Client: How can a nanobody grip a site that combines greasy helical side chains, strand backbone and charged residues? The target is Pseudomonas general secretion pathway protein M.

Target: MRYLQEHAPQVRALQGKPQISIDSAALQGLITGSAAGQSLSIERLDNQSDGGLQVSLQPTDFARLLRWLISLVEQGVRVEEARLKRAEKGLVSTRLLLRNS

Starting nanobody: QVQLVESGGGVVQPGRSLRLSCAASGSNFYIASMGWYRQAPGKQRELVASITTSSGSTNYADSVKGRFTISRDNSKNTMYLQMNSLKPEDTAVYYCYALAYFETPEYYDINGQYWGQGTQVTVSS

Consultant: Every structure and outcome here is computed, with no assay behind it. Numbering is sequential along each chain, and each mutant is compared with the best design so far, the parent sequence.

Client: Suppose L99Y were present in CDR3. Would the nanobody bind more poorly?

Consultant: No, it is predicted to be about as good, so Leu99 stays. Leucine rests against the target's Leu69, Ile70 and Val79. In a shifted pose, tyrosine keeps the first two and trades Val79 for Val73, suggesting room for a ring.

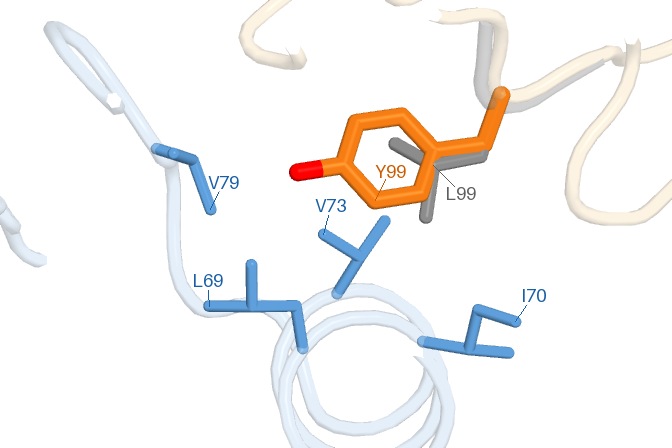
L99Y, with the old side chain gray, the new orange, and target Leu69, Ile70, Val73 and Val79 blue. These views use one predicted model apiece and draw its polar contacts as dashes; the text goes by what most predictions agree on, which may be fewer bonds.

Client: Is binding preserved in the CDR3 mutant Y101R+Y107F?

Consultant: No, predicted binding falls sharply, with no reliable pose. The binder's Tyr101 normally covers target Phe62 and Leu66, while its Tyr107 only grazes a target strand. Charge on that greasy patch is the likelier culprit, though neither substitution is isolated.

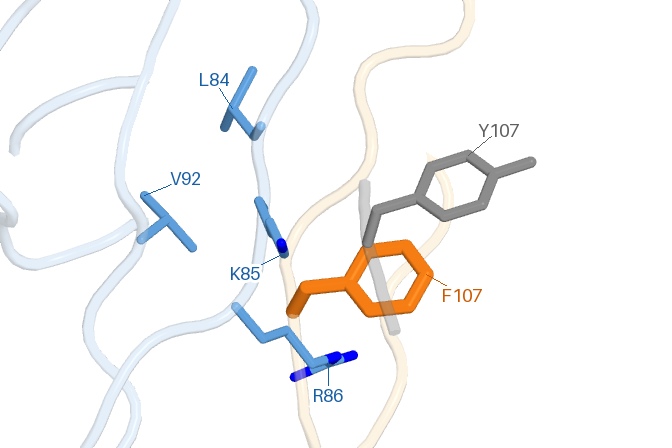
Y107F beside target Leu84, Lys85, Arg86 and Val92.

Client: True or false: L99D+Y107F changes binding very little.

Consultant: False; modelled binding deteriorates greatly, and the complex is uncertain. Aspartate would bury a charge among Leu99's hydrophobic partners, a plausible cause, although Y107F may contribute.

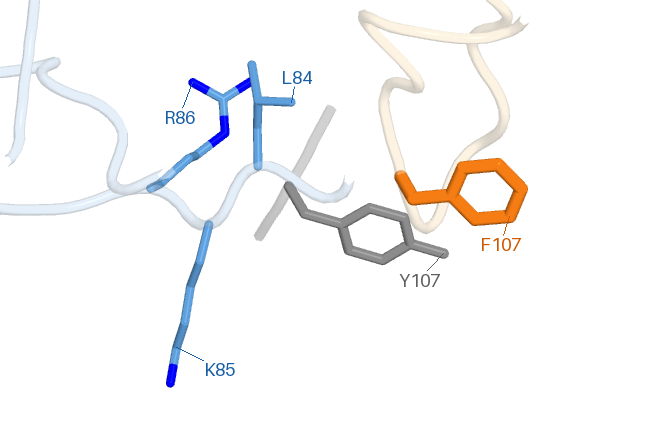
Y107F near target Leu84, Lys85 and Arg86.

Client: Would S33T+I110K make a poorer binder?

Consultant: Yes, a poorer one in the prediction, with no dependable placement. In the parent sequence, CDR1's Ser33 touches target Ile70, and CDR3's Ile110 meets target Ala82 and Leu84. Lysine probably suits those nonpolar neighbours badly, but the two effects cannot be separated.

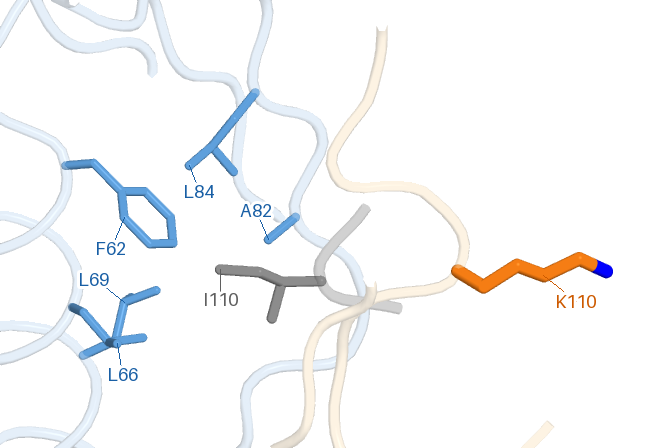
I110K among target Phe62, Leu66, Leu69, Ala82 and Leu84.

Client: Does binding survive Y101E?

Consultant: It is predicted to drop steeply, and no convincing pose emerges. This lone substitution suggests that target Phe62 and Leu66 favor an aromatic cover over a carboxylate.

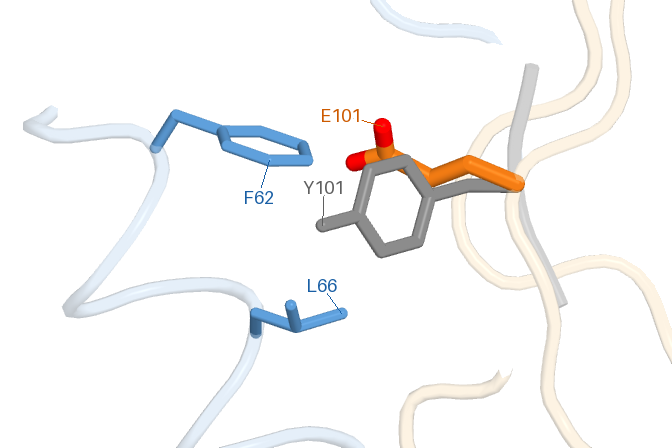
Y101E beside target Phe62 and Leu66.

Client: True or false: L99A makes little difference.

Consultant: False; computed binding is far worse, with the pose unresolved. A methyl group probably cannot fill leucine's space against target Leu69, Ile70 and Val79. The starting design remains the parent sequence.

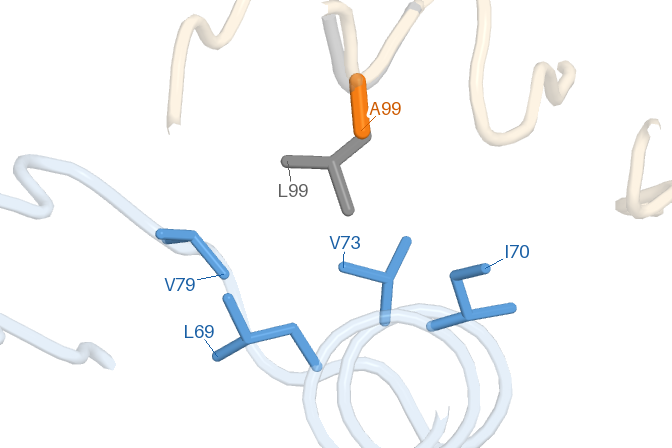
L99A facing target Leu69, Ile70, Val73 and Val79.

Client: Suppose CDR3 carried P105A. Would binding suffer?

Consultant: No, it is predicted to improve, and this becomes the parent sequence. Both residues hydrogen-bond through their backbone to target Arg86, so that contact doesn't explain the gain. The pose shifts; perhaps removing proline's ring lets the loop settle.

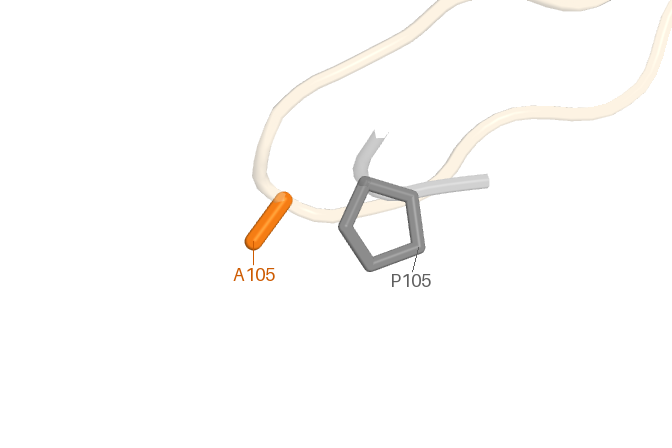
P105A, with no target residue close enough to show.

Client: Is binding preserved on adding Q113V, also in CDR3?

Consultant: Preserved and improved, by prediction, so Val113 is kept. Glutamine touches target Val73 and Arg78 and hydrogen-bonds to Val79's backbone; valine retains only Val73, a good nonpolar match. The pose also moves, and the binder's framework Tyr37 gains hydrogen bonds to the backbone of target Glu74 and Gly76, which may outweigh the losses.

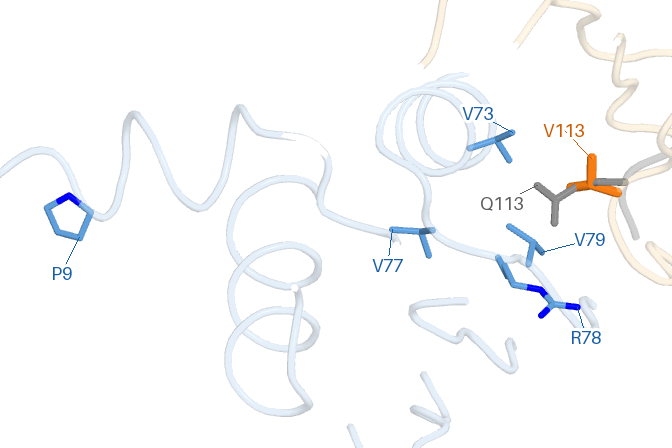
Q113V near target Val73, Val77, Arg78 and Val79.

Client: True or false: A100V hardly changes binding.

Consultant: True, as modelled. Neither residue at this CDR3 position makes lasting contact with the target, and Ala100 stays.

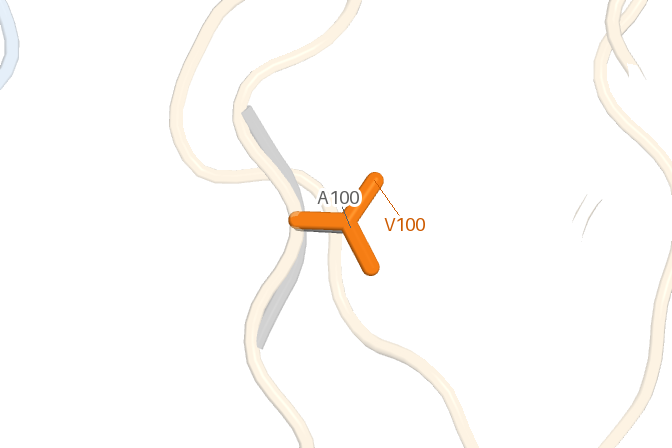
A100V, with no target residue near enough to draw.

Client: Would A32V+Y107R weaken binding?

Consultant: No, predicted binding improves, and both join the parent sequence. In CDR1, Val32 keeps alanine's contacts with target Leu66 and Ile70, perhaps fitting more snugly. The binder's Tyr107 by now lies against target Arg83 and Lys85; arginine keeps Lys85 but brings like charge near Arg83. Elsewhere, binder Asn111 and the Ile110 backbone gain hydrogen bonds to Arg83, while Tyr101 loses Leu66. Neither substitution can be credited from this mutant alone.

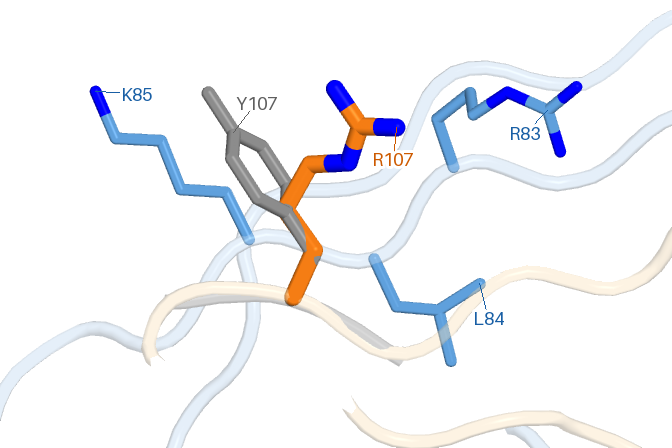
Y107R alongside target Arg83, Leu84 and Lys85.

Client: Is binding preserved with R107S?

Consultant: Yes, essentially preserved in the prediction, and Arg107 stays. Serine still touches target Lys85 and removes the like charge, but those new hydrogen bonds to Arg83 vanish, possibly cancelling any benefit. Arginine itself appears dispensable.

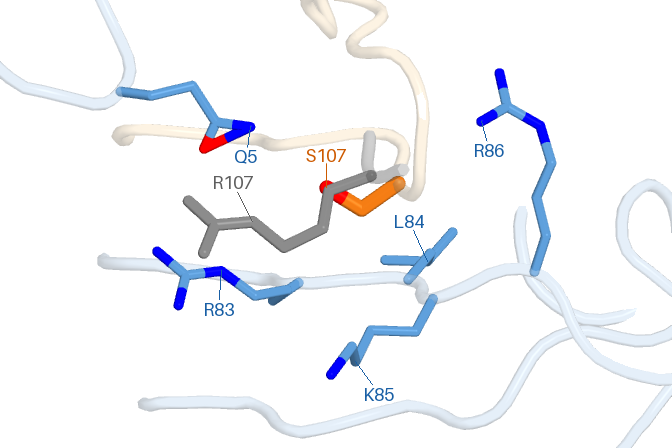
R107S near target Arg83, Leu84, Lys85 and Arg86.

Client: True or false: I110Y leaves binding much the same.

Consultant: False; predicted binding worsens greatly, without a trustworthy pose. The binder's Ile110 sits against target Ala82, its backbone hydrogen-bonded to Ala82 and Arg83. Tyrosine's bulk or its hydroxyl might disrupt that arrangement.

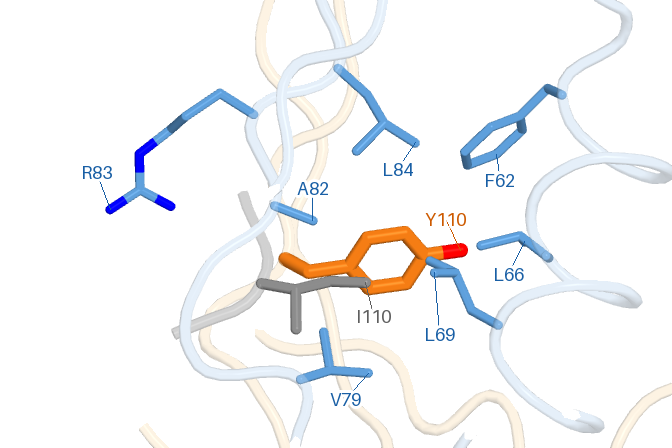
I110Y amid target Leu66, Leu69, Ala82, Arg83 and Leu84.

Client: Suppose S50D were present in CDR2. A poorer binder?

Consultant: Yes, far poorer as computed, with no clear bound arrangement. The binder's Ser50 touches and hydrogen-bonds to target Glu74, so aspartate probably replaces that bond with repulsion between carboxylates.

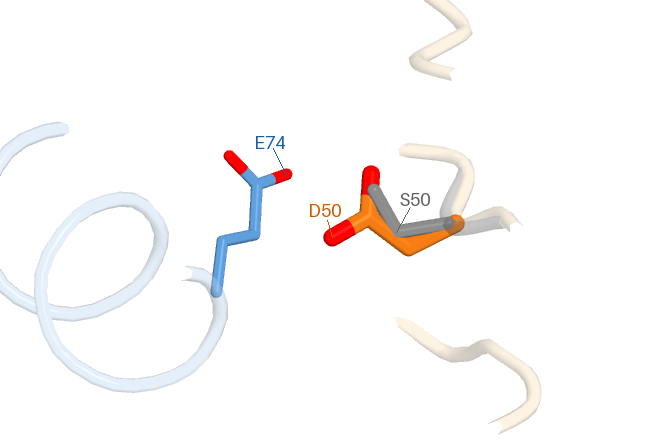
S50D next to target Glu74.

Client: Does the I110F mutant preserve binding?

Consultant: Yes, predicted binding is essentially unchanged, so Ile110 stays. Phenylalanine keeps isoleucine's contacts and also reaches target Leu66, Leu69 and Leu84, without evident benefit. Since a ring fits, tyrosine's problem is probably a hydroxyl buried in nonpolar surroundings.

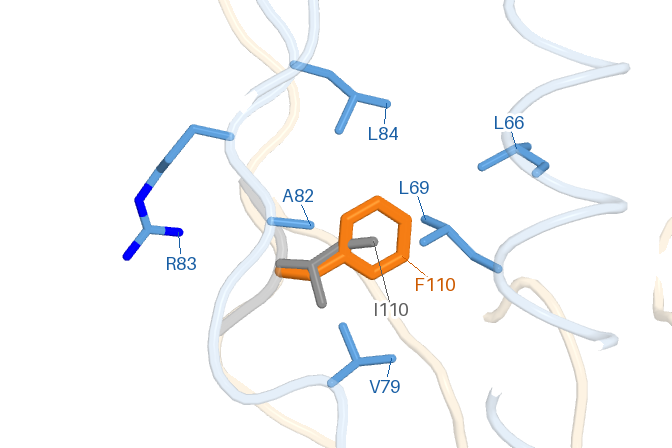
I110F among target Leu66, Leu69, Ala82 and Leu84.

Client: True or false: V32R+T104I changes binding very little.

Consultant: False; predicted binding is far weaker, and the nanobody's placement is doubtful. The binder's Val32 nestles against target Leu66 and Ile70, while CDR3's Thr104 only brushes target Arg86. A long, charged side chain on that hydrophobic helix face is the more plausible cause, but T104I may share the blame.

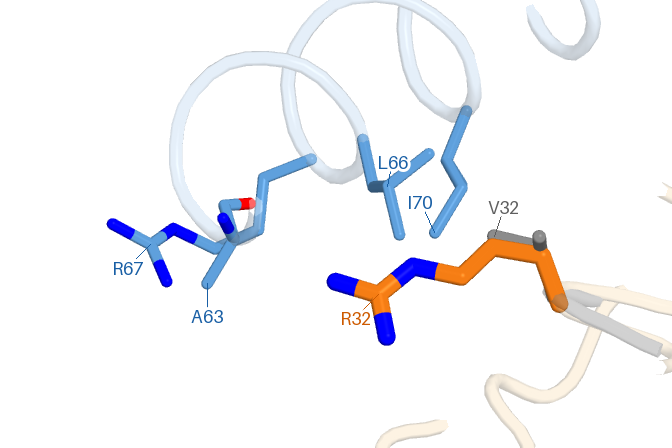
V32R near target Ala63, Leu66, Arg67 and Ile70.

Client: Suppose L99I were present. Would the nanobody become a poorer binder?

Consultant: Yes, modelled binding deteriorates sharply. Leucine now meets target Leu69, Ile70 and Val73, whereas isoleucine misses Leu69. The binder's Tyr37 and Asn59 also lose contacts with target Glu74, and its Asp109 loses its packing against target Arg83. Branching nearer the backbone seems to spoil the fit; leucine and tyrosine, the tolerated residues, both reach Leu69.

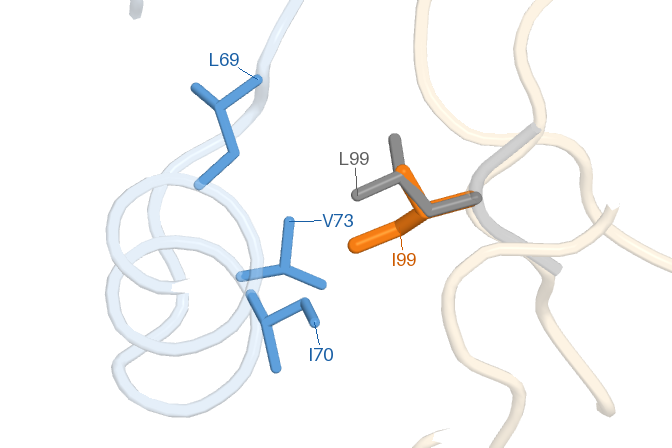
L99I facing target Leu69, Ile70 and Val73.

Client: Which design comes out best overall?

Consultant: The one carrying A32V+P105A+Y107R+Q113V. It is predicted to bind far better than the starting nanobody, and its interface is modelled with confidence.

Final nanobody: QVQLVESGGGVVQPGRSLRLSCAASGSNFYIVSMGWYRQAPGKQRELVASITTSSGSTNYADSVKGRFTISRDNSKNTMYLQMNSLKPEDTAVYYCYALAYFETAERYDINGVYWGQGTQVTVSS

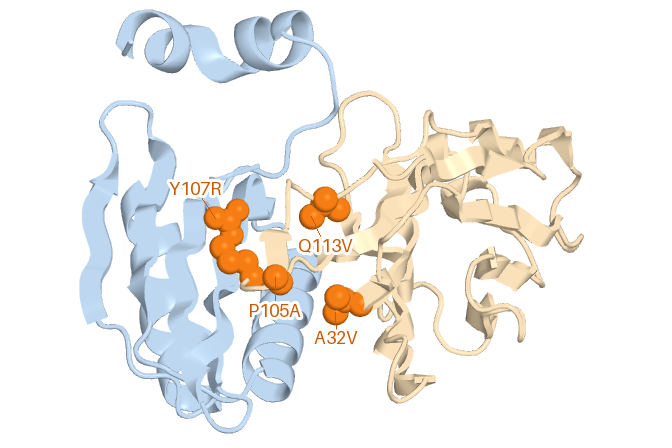
The whole final complex, with the target pale blue, the binder pale orange, and the side chains that differ from the start as orange spheres.

Client: So what does this target want from a binder?

Consultant: The predictions favor nonpolar cover for the target's helical Phe62, Leu66, Leu69, Ile70 and Val73. On the binder, that means compact hydrophobic residues at 32 and 113, an aromatic ring at 101, and leucine or tyrosine at 99, where alanine and isoleucine both fare badly.

Along the target's strand, CDR3 pairs backbone to backbone with Glu80, Ala82, Leu84 and Arg86. Binder Tyr108 packs against target Phe62, Leu84 and Val92, and binder position 110 accepts isoleucine or phenylalanine but not tyrosine. Alanine does better than proline at 105, while 100 and 107 allow some latitude.

The target's charges are met by complementary partners: binder Glu103 and Asp109 form salt bridges with target Arg86 and Arg83, respectively, and the binder's neutral Ser50 and Asn59 hydrogen-bond to target Glu74. The predictions argue against a carboxylate at binder position 50 or 101. Less directly, since those mutants carry paired substitutions, they also argue against charge at 32, 99 and 110.